Substitutions in a minibinder against RNA 2',3'-cyclic phosphodiesterase

Arginine is the signature residue of this site on a bacterial RNA 2',3'-cyclic phosphodiesterase, recurring across its strands and loops. The binder facing it has 63 residues, folded into a helix and three strands. Every structure and binding outcome here is computed, and none is measured.

Target sequence: MAAIRSFICIDVPEEVKARIEAVQAKLKRVPADVSWTRPANVHLTVKFLGDVEEARVSILRAALDEIARGCAPFELVTGCGGIFPRADRPRVLWIGIRDERGALQALVTEVEDVLSRHGFAREPRPFTAHLTIGRVRSERSARELVRRFLAEEFPSYRFLVTQLILMRSDLRPEGALYTPLHIAPLQGHS

Starting binder: EEISKDDALDLVMEYYEEYLYEYDFKVYRAFYDEDGILYIYVLERDYETGKKYLTVLVFDLNR

The two are predicted to dock like this:
Amino acid sequence: MAAIRSFICIDVPEEVKARIEAVQAKLKRVPADVSWTRPANVHLTVKFLGDVEEARVSILRAALDEIARGCAPFELVTGCGGIFPRADRPRVLWIGIRDERGALQALVTEVEDVLSRHGFAREPRPFTAHLTIGRVRSERSARELVRRFLAEEFPSYRFLVTQLILMRSDLRPEGALYTPLHIAPLQGHS
Amino acid sequence: EEISKDDALDLVMEYYEEYLYEYDFKVYRAFYDEDGILYIYVLERDYETGKKYLTVLVFDLNR
């Protein structure tokens, strides 16, 4: 059975990707062992689905359309840099997302509710909105990088979310290849 | 055929994206079979429980 590695996401404007690229360029001058996310691949994951049977993709397309019909476009604001799990054990470098009116959290909840009705397991962990920009290969060599990253200014940028994307991921050594399987415009009224 | 340690680790980190920060990972072994299928053997430690696992990831990089 063919399986498609998939996730549901929100894209970010080119201006956000360009700002992230500029920060990455500064940080690349620091000797450290980091796998930097390609700016074109930067996104906000709403729900990771893992391997989805190809036959079930049509169910996901319909579910996304259902969710999008009930969700009005909403604004998000980029925040400061952050680290998972924490600065003294760095694994993931990210730029935060502020969900000022709770619309993103409401969308995440609706995605979980709708998809659970179709047999997709719920995410048990709390949702933390973030844009991954790098993955640390060796935390031993990352101390100076982390210090510089956390000191870096990343001015906030407000943007409108207008669509929900079902994305296919094909993993490659040089970075994941993403292919949209479906794009659902947010059509609700607030 | 041999894959670099960094490339193998990058694939593992991308594979575990949603759970990456919950586990420590170390690539134990990585190789291509005769059909070009990549096998990566990963030593994992669950960050909260401390439990250790050996997991095999399989990639068809030609698709």
């Amino acid at each position: 059975m063919a399986a498609i590695r998939s996730f549901i996401c929100i894209d970010v404007p080119e201006e956000v990707k360009a700002r992230i690229e500029a920060v990455q360029a500064k940080l690349k001058r620091v000797p450290a062992d980091v796998s930097w996310t390609r700016p074109a691949n930067v996104h906000l994951t709403v729900k990771f689905l893992g391997d989805v049977e190809e036959a079930r993709v049509s169910i996901l397309r319909a579910a996304l359309d259902e969710i999008a019909r009930g969700c009005a476009p909403f604004e998000l604001v980029t925040g400061c840099g952050g680290i998972f799990p924490r600065a003294d054990r760095p694994r993931v470098l990210w730029i935060g997302i502020r969900d000022e009116r709770g619309a993103l959290q409401a969308l995440v909840t609706e995605v979980e509710d709708v998809l659970s009705r179709h047999g997709f397991a719920r995410e048990p962990r709390p949702f933390t909105a973030h844009l991954t920009i790098g993955r640390v290969r060796s935390e031993r060599s990352a101390r100076e990088l982390v210090r510089r990253f956390l000191a870096e200014e990343f001015p906030s940028y407000r943007f409108l979310v207008t669509q929900l994307i079902l994305m296919r991921s094909d993993l490659r050594p040089e970075g994941a290849l993403y292919t949209p399987l479906h794009i659902a415009p947010l059509q609700g009224h607030s | 055929e041999e894959i670099s340690k960094d490339d193998a680790l990058d694939l593992v980190m991308e594979y575990y994206e949603e759970y990456l920060y919950e586990y420590d990972f170390k690539v134990y072994r990585a190789f291509y079979d005769e059909d070009g299928i990549l096998y990566i053997y990963v030593l994992e430690r669950d960050y909260e429980t401390g439990k250790k696992y050996l997991t095999v990831l399989v990639f068809d990089l030609n698709r």

Substitutions are always in the binder. Each mutant is made from, and compared with, the current lead, which at first is the starting binder.

How would you characterise the impact of M13L/L61G on the bound state? Helix residue M13 lies against target R135 and R137, and loop residue L61 rests on target P173. The bound state is predicted to be destabilised, and the starting binder stays. The mutant cannot be placed reliably on the target. Glycine removes a nonpolar side chain and leucine has less reach than methionine, so either could be responsible.

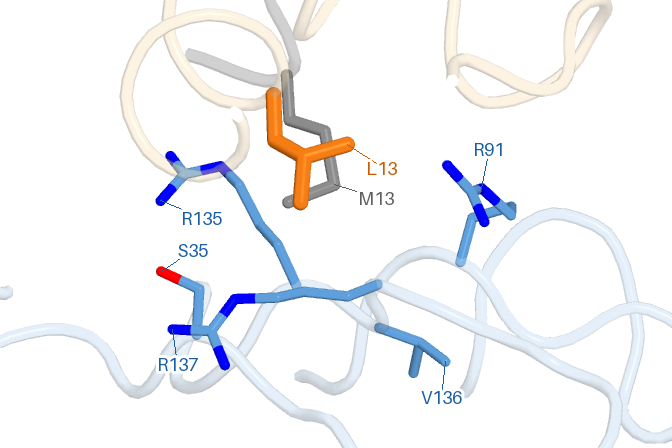
M13L near target R135 and R137, with the old side chain gray, the new one orange and target residues blue. These views use one predicted model apiece and draw its polar contacts as dashes; a bond that most other predictions lack is treated as absent in the text.

Would L61F, at the loop position touching target P173, be a step backward? No, it is a predicted step forward and becomes the current lead. F61 keeps P173 and also reaches target R172. The broad ring probably covers the proline and the neighbouring arginine better than leucine can.

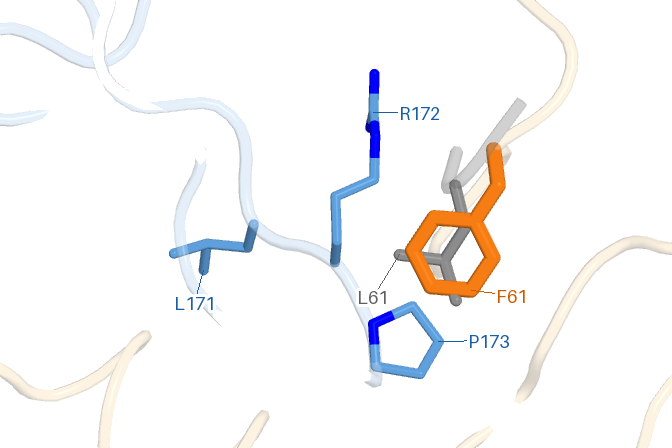
L61F beside target L171, R172 and P173.

With D7A/M13F/F25Y, does the binder become less sticky? On the helix, D7 touches target P173 and M13 meets target R135 and R137, while F25, in the first strand, grazes target R91. No, it is predicted to become stickier, and all three substitutions are carried forward. F13 keeps both arginines and adds target R91 and V136. A7 makes no lasting contact, and Y25 still only grazes R91. Binder Y47 gains target P85, while binder Y21 and Y23 lose contact with R91. An aromatic ring among arginines is a plausible source of the gain, but its share cannot be separated from the others.

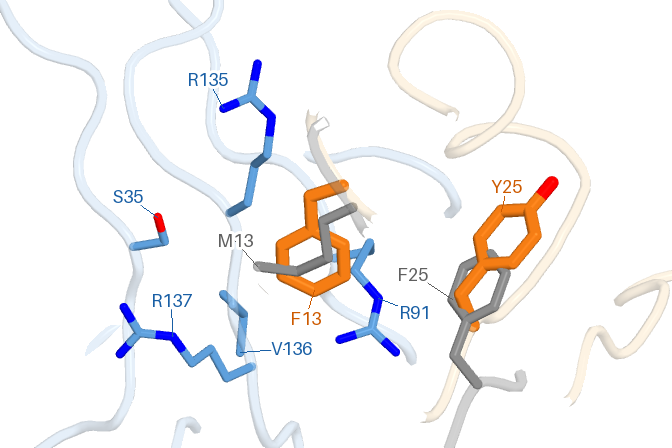
M13F and F25Y with target R91, R135, V136 and R137.

What would you expect from Y47F/F59L? Loop residue Y47 sits against target P85 and R89, and F59, in the third strand, against target L171. Expect weaker binding, so the current lead stays. Both new residues keep those partners, and binder F61 gains L171, but binder D6 loses its salt bridge to target R137. The contacts do not show how either substitution would cause that.

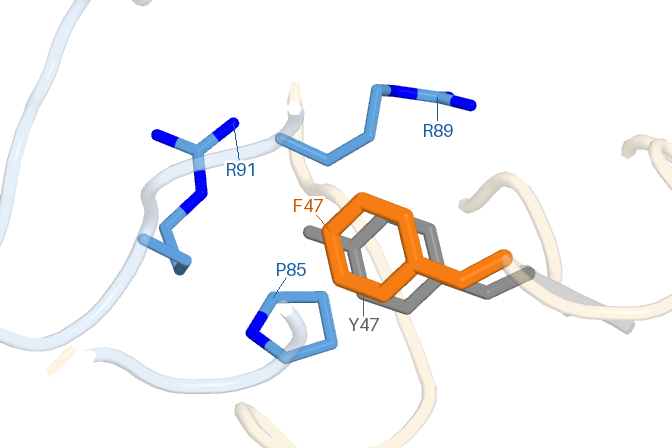
Y47F beside target P85, R89 and R91.

Does E14D/E18H improve binding, or is it a liability? Both positions are on the helix. E14 has a salt bridge to target R135, a backbone hydrogen bond to R5 and contact with L171. E18 touches target F48 and pairs with R125, but sits near the equally negative E123. The pair improves predicted binding and becomes the current lead. D14 preserves the glutamate's contacts. H18 keeps F48 and a backbone hydrogen bond to R125, lies against that arginine, and forms side-chain hydrogen bonds to both R125 and E123. Trading repulsion for a hydrogen bond probably outweighs the lost salt bridge, though neither substitution is tried alone.

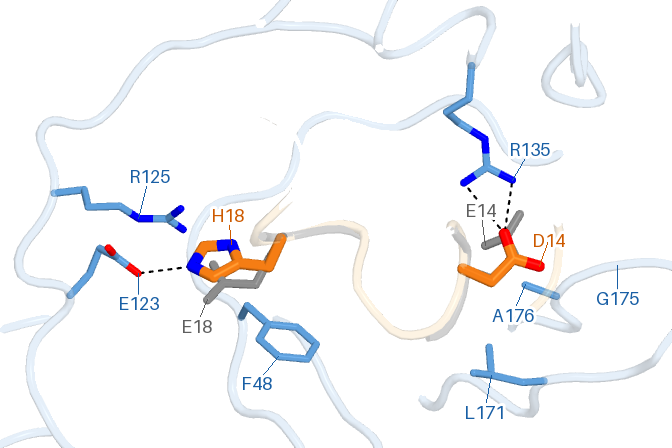
E14D and E18H with target F48, E123, R125, R135 and L171.

How does F61Q affect the bound state? In the current lead, F61 covers target R172 and P173 and makes a backbone hydrogen bond to R172. The bound state is strongly destabilised in the prediction, and F61 stays. Q61 holds only P173. Binder L11 picks up R172, while binder Y25 loses the backbone hydrogen bond it now has to target R91. A flexible polar amide is probably a poor replacement for a flat nonpolar face.

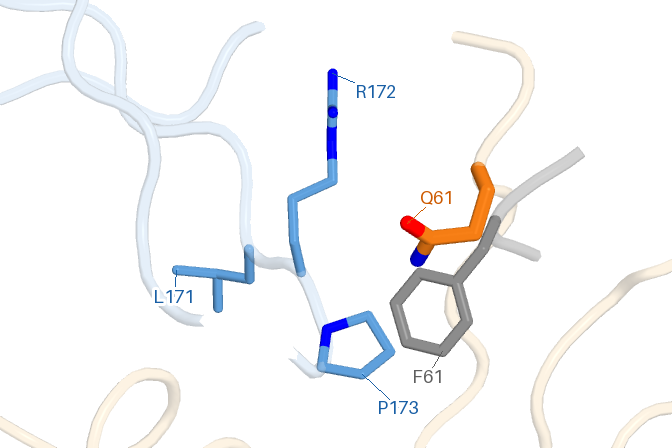
F61Q beside target R172 and P173.

Would R63K be a step backward, given that this terminal residue has no lasting target contact in the current lead? No, the prediction is more like standing still, and R63 is retained. K63 is just as detached, so exchanging one positive side chain for another probably changes little.

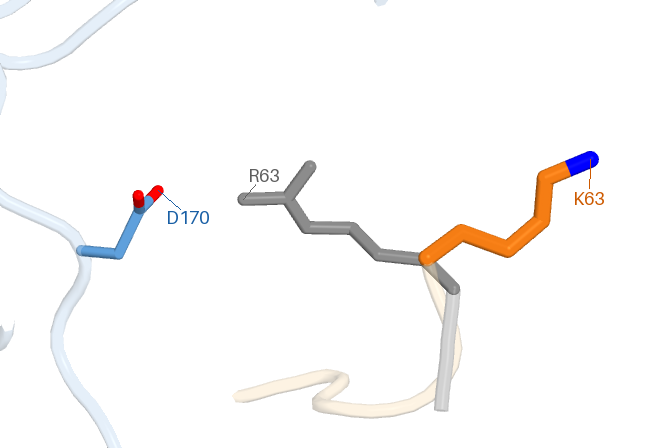
R63K with target D170.

Does Y19D/E22L/E48K make the binder less sticky? On the helix, Y19 brushes target R125 and E22 lies along it in a salt bridge, while the binder's loop residue E48 has no lasting contact. Yes, it is predicted to be less sticky, and the mutant is dropped. D19 forms its own salt bridge to R125, L22 hardly reaches it, and K48 stays unengaged. Binder Y21 gains target P85. The relocated bridge may not replace the fit of E22, and the reduced negative charge may suit these arginines less well.

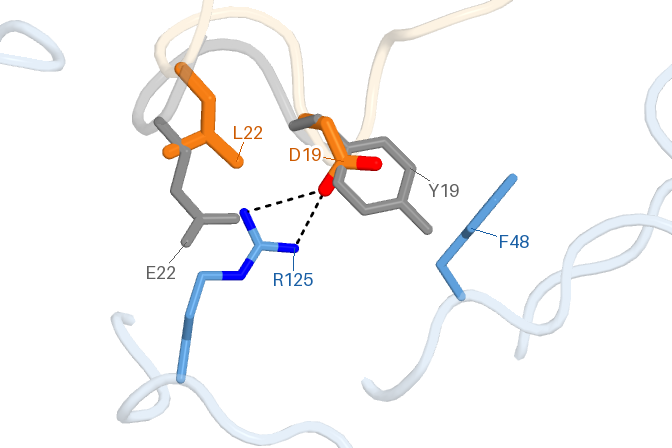
E22L and Y19D near target F48 and R125.

What would you expect if Y21P were applied? Y21, late in the helix, contacts target F84 and R125. Expect much weaker binding, with the current lead unchanged. P21 retains only F84. Farther away, binder D6 loses its salt bridge to target R137, binder L11 loses target P173, and binder D14 loses target L171. Proline lacks both tyrosine's reach and the backbone NH a helix uses for hydrogen bonding, so it may unsettle the whole helix.

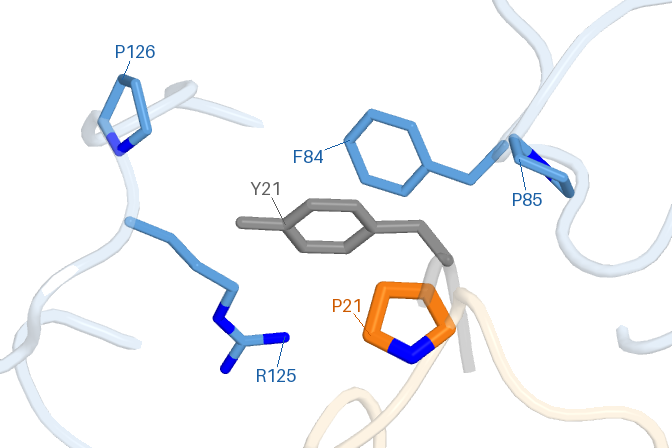
Y21P near target F84, P85 and R125.

Is D6N/Y21P/Y41F an improvement or a liability? D6, early in the helix, pairs with target R137 but lies near the negative target D33. Y21 meets target F84 and R125, and Y41, in the second strand, has no lasting contact. It is a severe predicted liability and is discarded. No dependable bound arrangement emerges. Y21P is very damaging alone, so little can be learned about its companions.

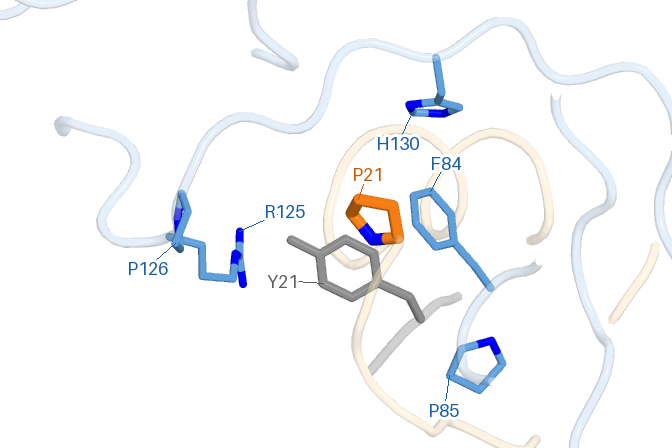
Y21P with target F84, R125 and H130.

How would you characterise the impact of Y21L/D24E/Y47F? Y21 touches target F84 and R125, D24 in the first strand has a salt bridge to target R91, and Y47 rests on target P85 and R89. The modelled bound state is destabilised, so the current lead stays. L21 keeps only F84, E24 keeps the bridge and lies against R91, and F47 leaves its partners for R91. Binder F13 gains target S35 but loses R91, binder Y25 loses its bond to R91, and binder E22 lies less closely against R125. Leucine suits a helix yet also misses R125, which suggests that tyrosine's reach matters, although the rearrangement around R91 could contribute too.

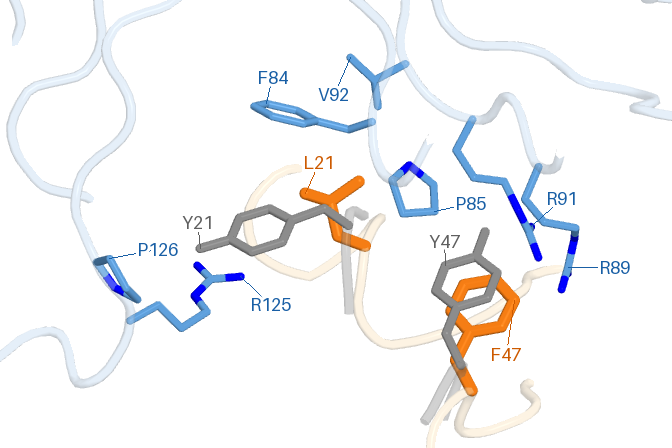
Y21L and Y47F with target F84, P85, R89, R91 and R125.

Would Y21P/V58I be a step backward? Y21 lies against target F84 and R125, while V58, in the third strand, makes no lasting contact. Yes, predicted binding worsens sharply, and the mutant is set aside. Its position on the target is uncertain, and the proline is probably explanation enough.

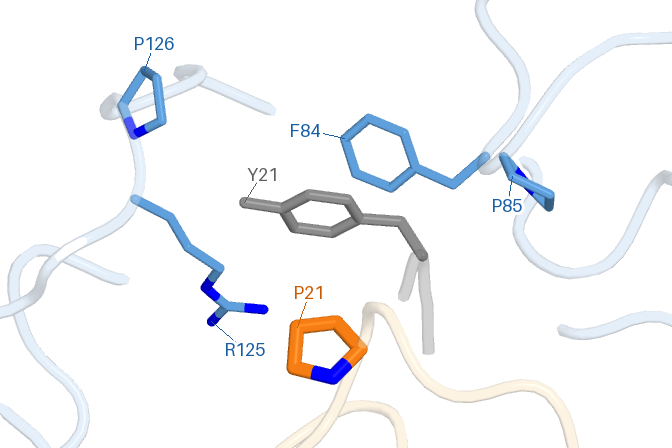
Y21P, overlaid on the current lead's pose, near target F84 and R125.

With Y21P/A30Y, does the binder become less sticky? The same tyrosine, with its contacts to target F84 and R125, is replaced along with A30, an unengaged residue in the first strand. Yes, it is predicted to be far less sticky, and the current lead stays. P21 touches only F84, and Y30 finds no steady partner. The binder shifts on the target, and its F13 and Y25 lose target R91. A new ring elsewhere apparently cannot offset the proline.

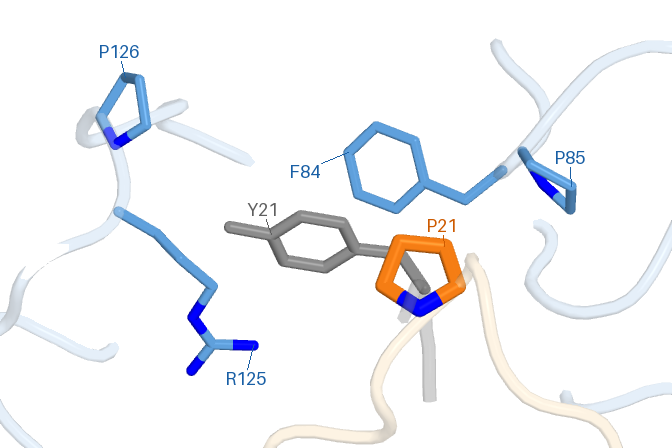
Y21P beside target F84, R125 and P126.

What would you expect from F61D, where the ring covers target R172 and P173? Expect much weaker binding, so F61 is kept. The prediction settles on no trustworthy placement. An acid beside an arginine might look attractive, but the results with glutamine and aspartate both suggest that this spot needs nonpolar surface.

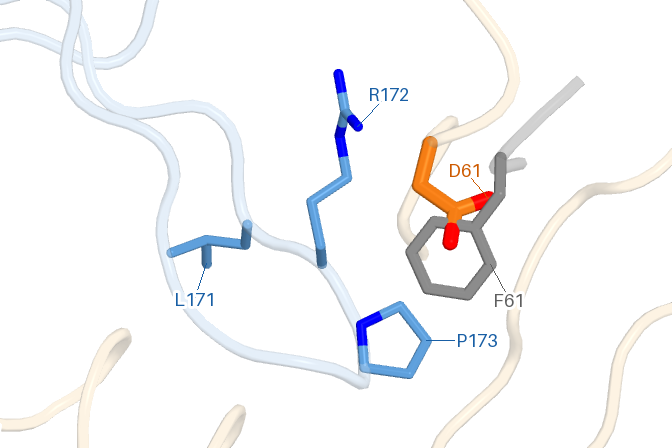
F61D near target L171, R172 and P173.

Does D6N/Y21P help binding or hinder it? D6 pairs with target R137 close to target D33, and Y21 contacts target F84 and R125. It is a large predicted liability and is not kept. N6 hydrogen-bonds to D33 and still touches R137, without the salt bridge, while P21 holds only F84. Binder F13 exchanges target R91 for S35, and binder L11 loses target L171. Binder D14 gains a hydrogen bond to the backbone of target A176 but loses its bridge to R135. The proline probably masks any benefit from removing the repulsion at position 6.

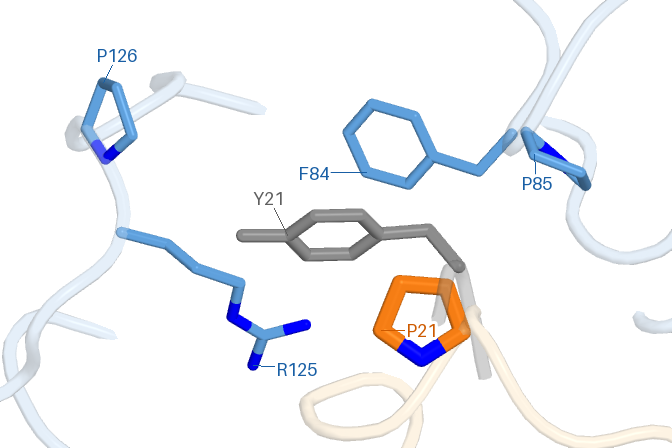
Y21P with target F84, P85, R125 and P126.

The best design carries D7A/M13F/E14D/E18H/F25Y/L61F. It is predicted to bind far better than the starting binder, with a confidently modelled interface.

Final binder: EEISKDAALDLVFDYYEHYLYEYDYKVYRAFYDEDGILYIYVLERDYETGKKYLTVLVFDFNR

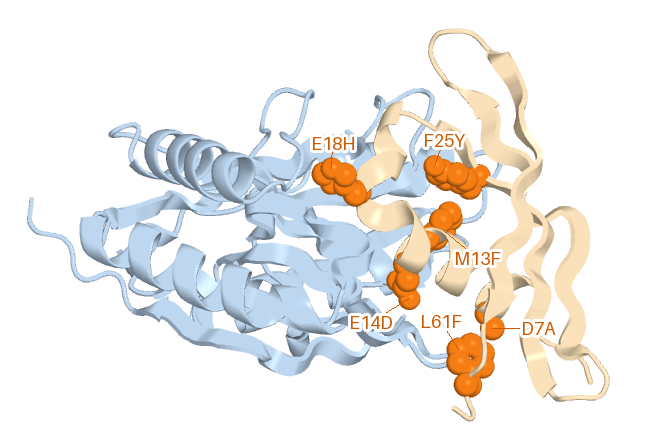
The final complex, with the target pale blue, the binder pale orange and the side chains that differ from the start as orange spheres.

The predictions favor a binder that meets this target's arginines with both acids and rings. Binder D6 and D10 pair with target R137, D14 and E17 with target R135, E22 with target R125, and D24 with target R91. Binder L11, Y15 and F59 cover target L171.

The clearest preferences, each tested alone, are for an aromatic ring at binder position 61, over target R172 and P173, and for tyrosine over proline at 21, against target F84 and R125. Combined substitutions also support phenylalanine at 13 among the arginines, histidine at 18 between target E123 and R125, and keeping Y47 by target P85 and R89. The predictions argue against proline at 21, small or polar residues at 61, and probably an acid facing target E123.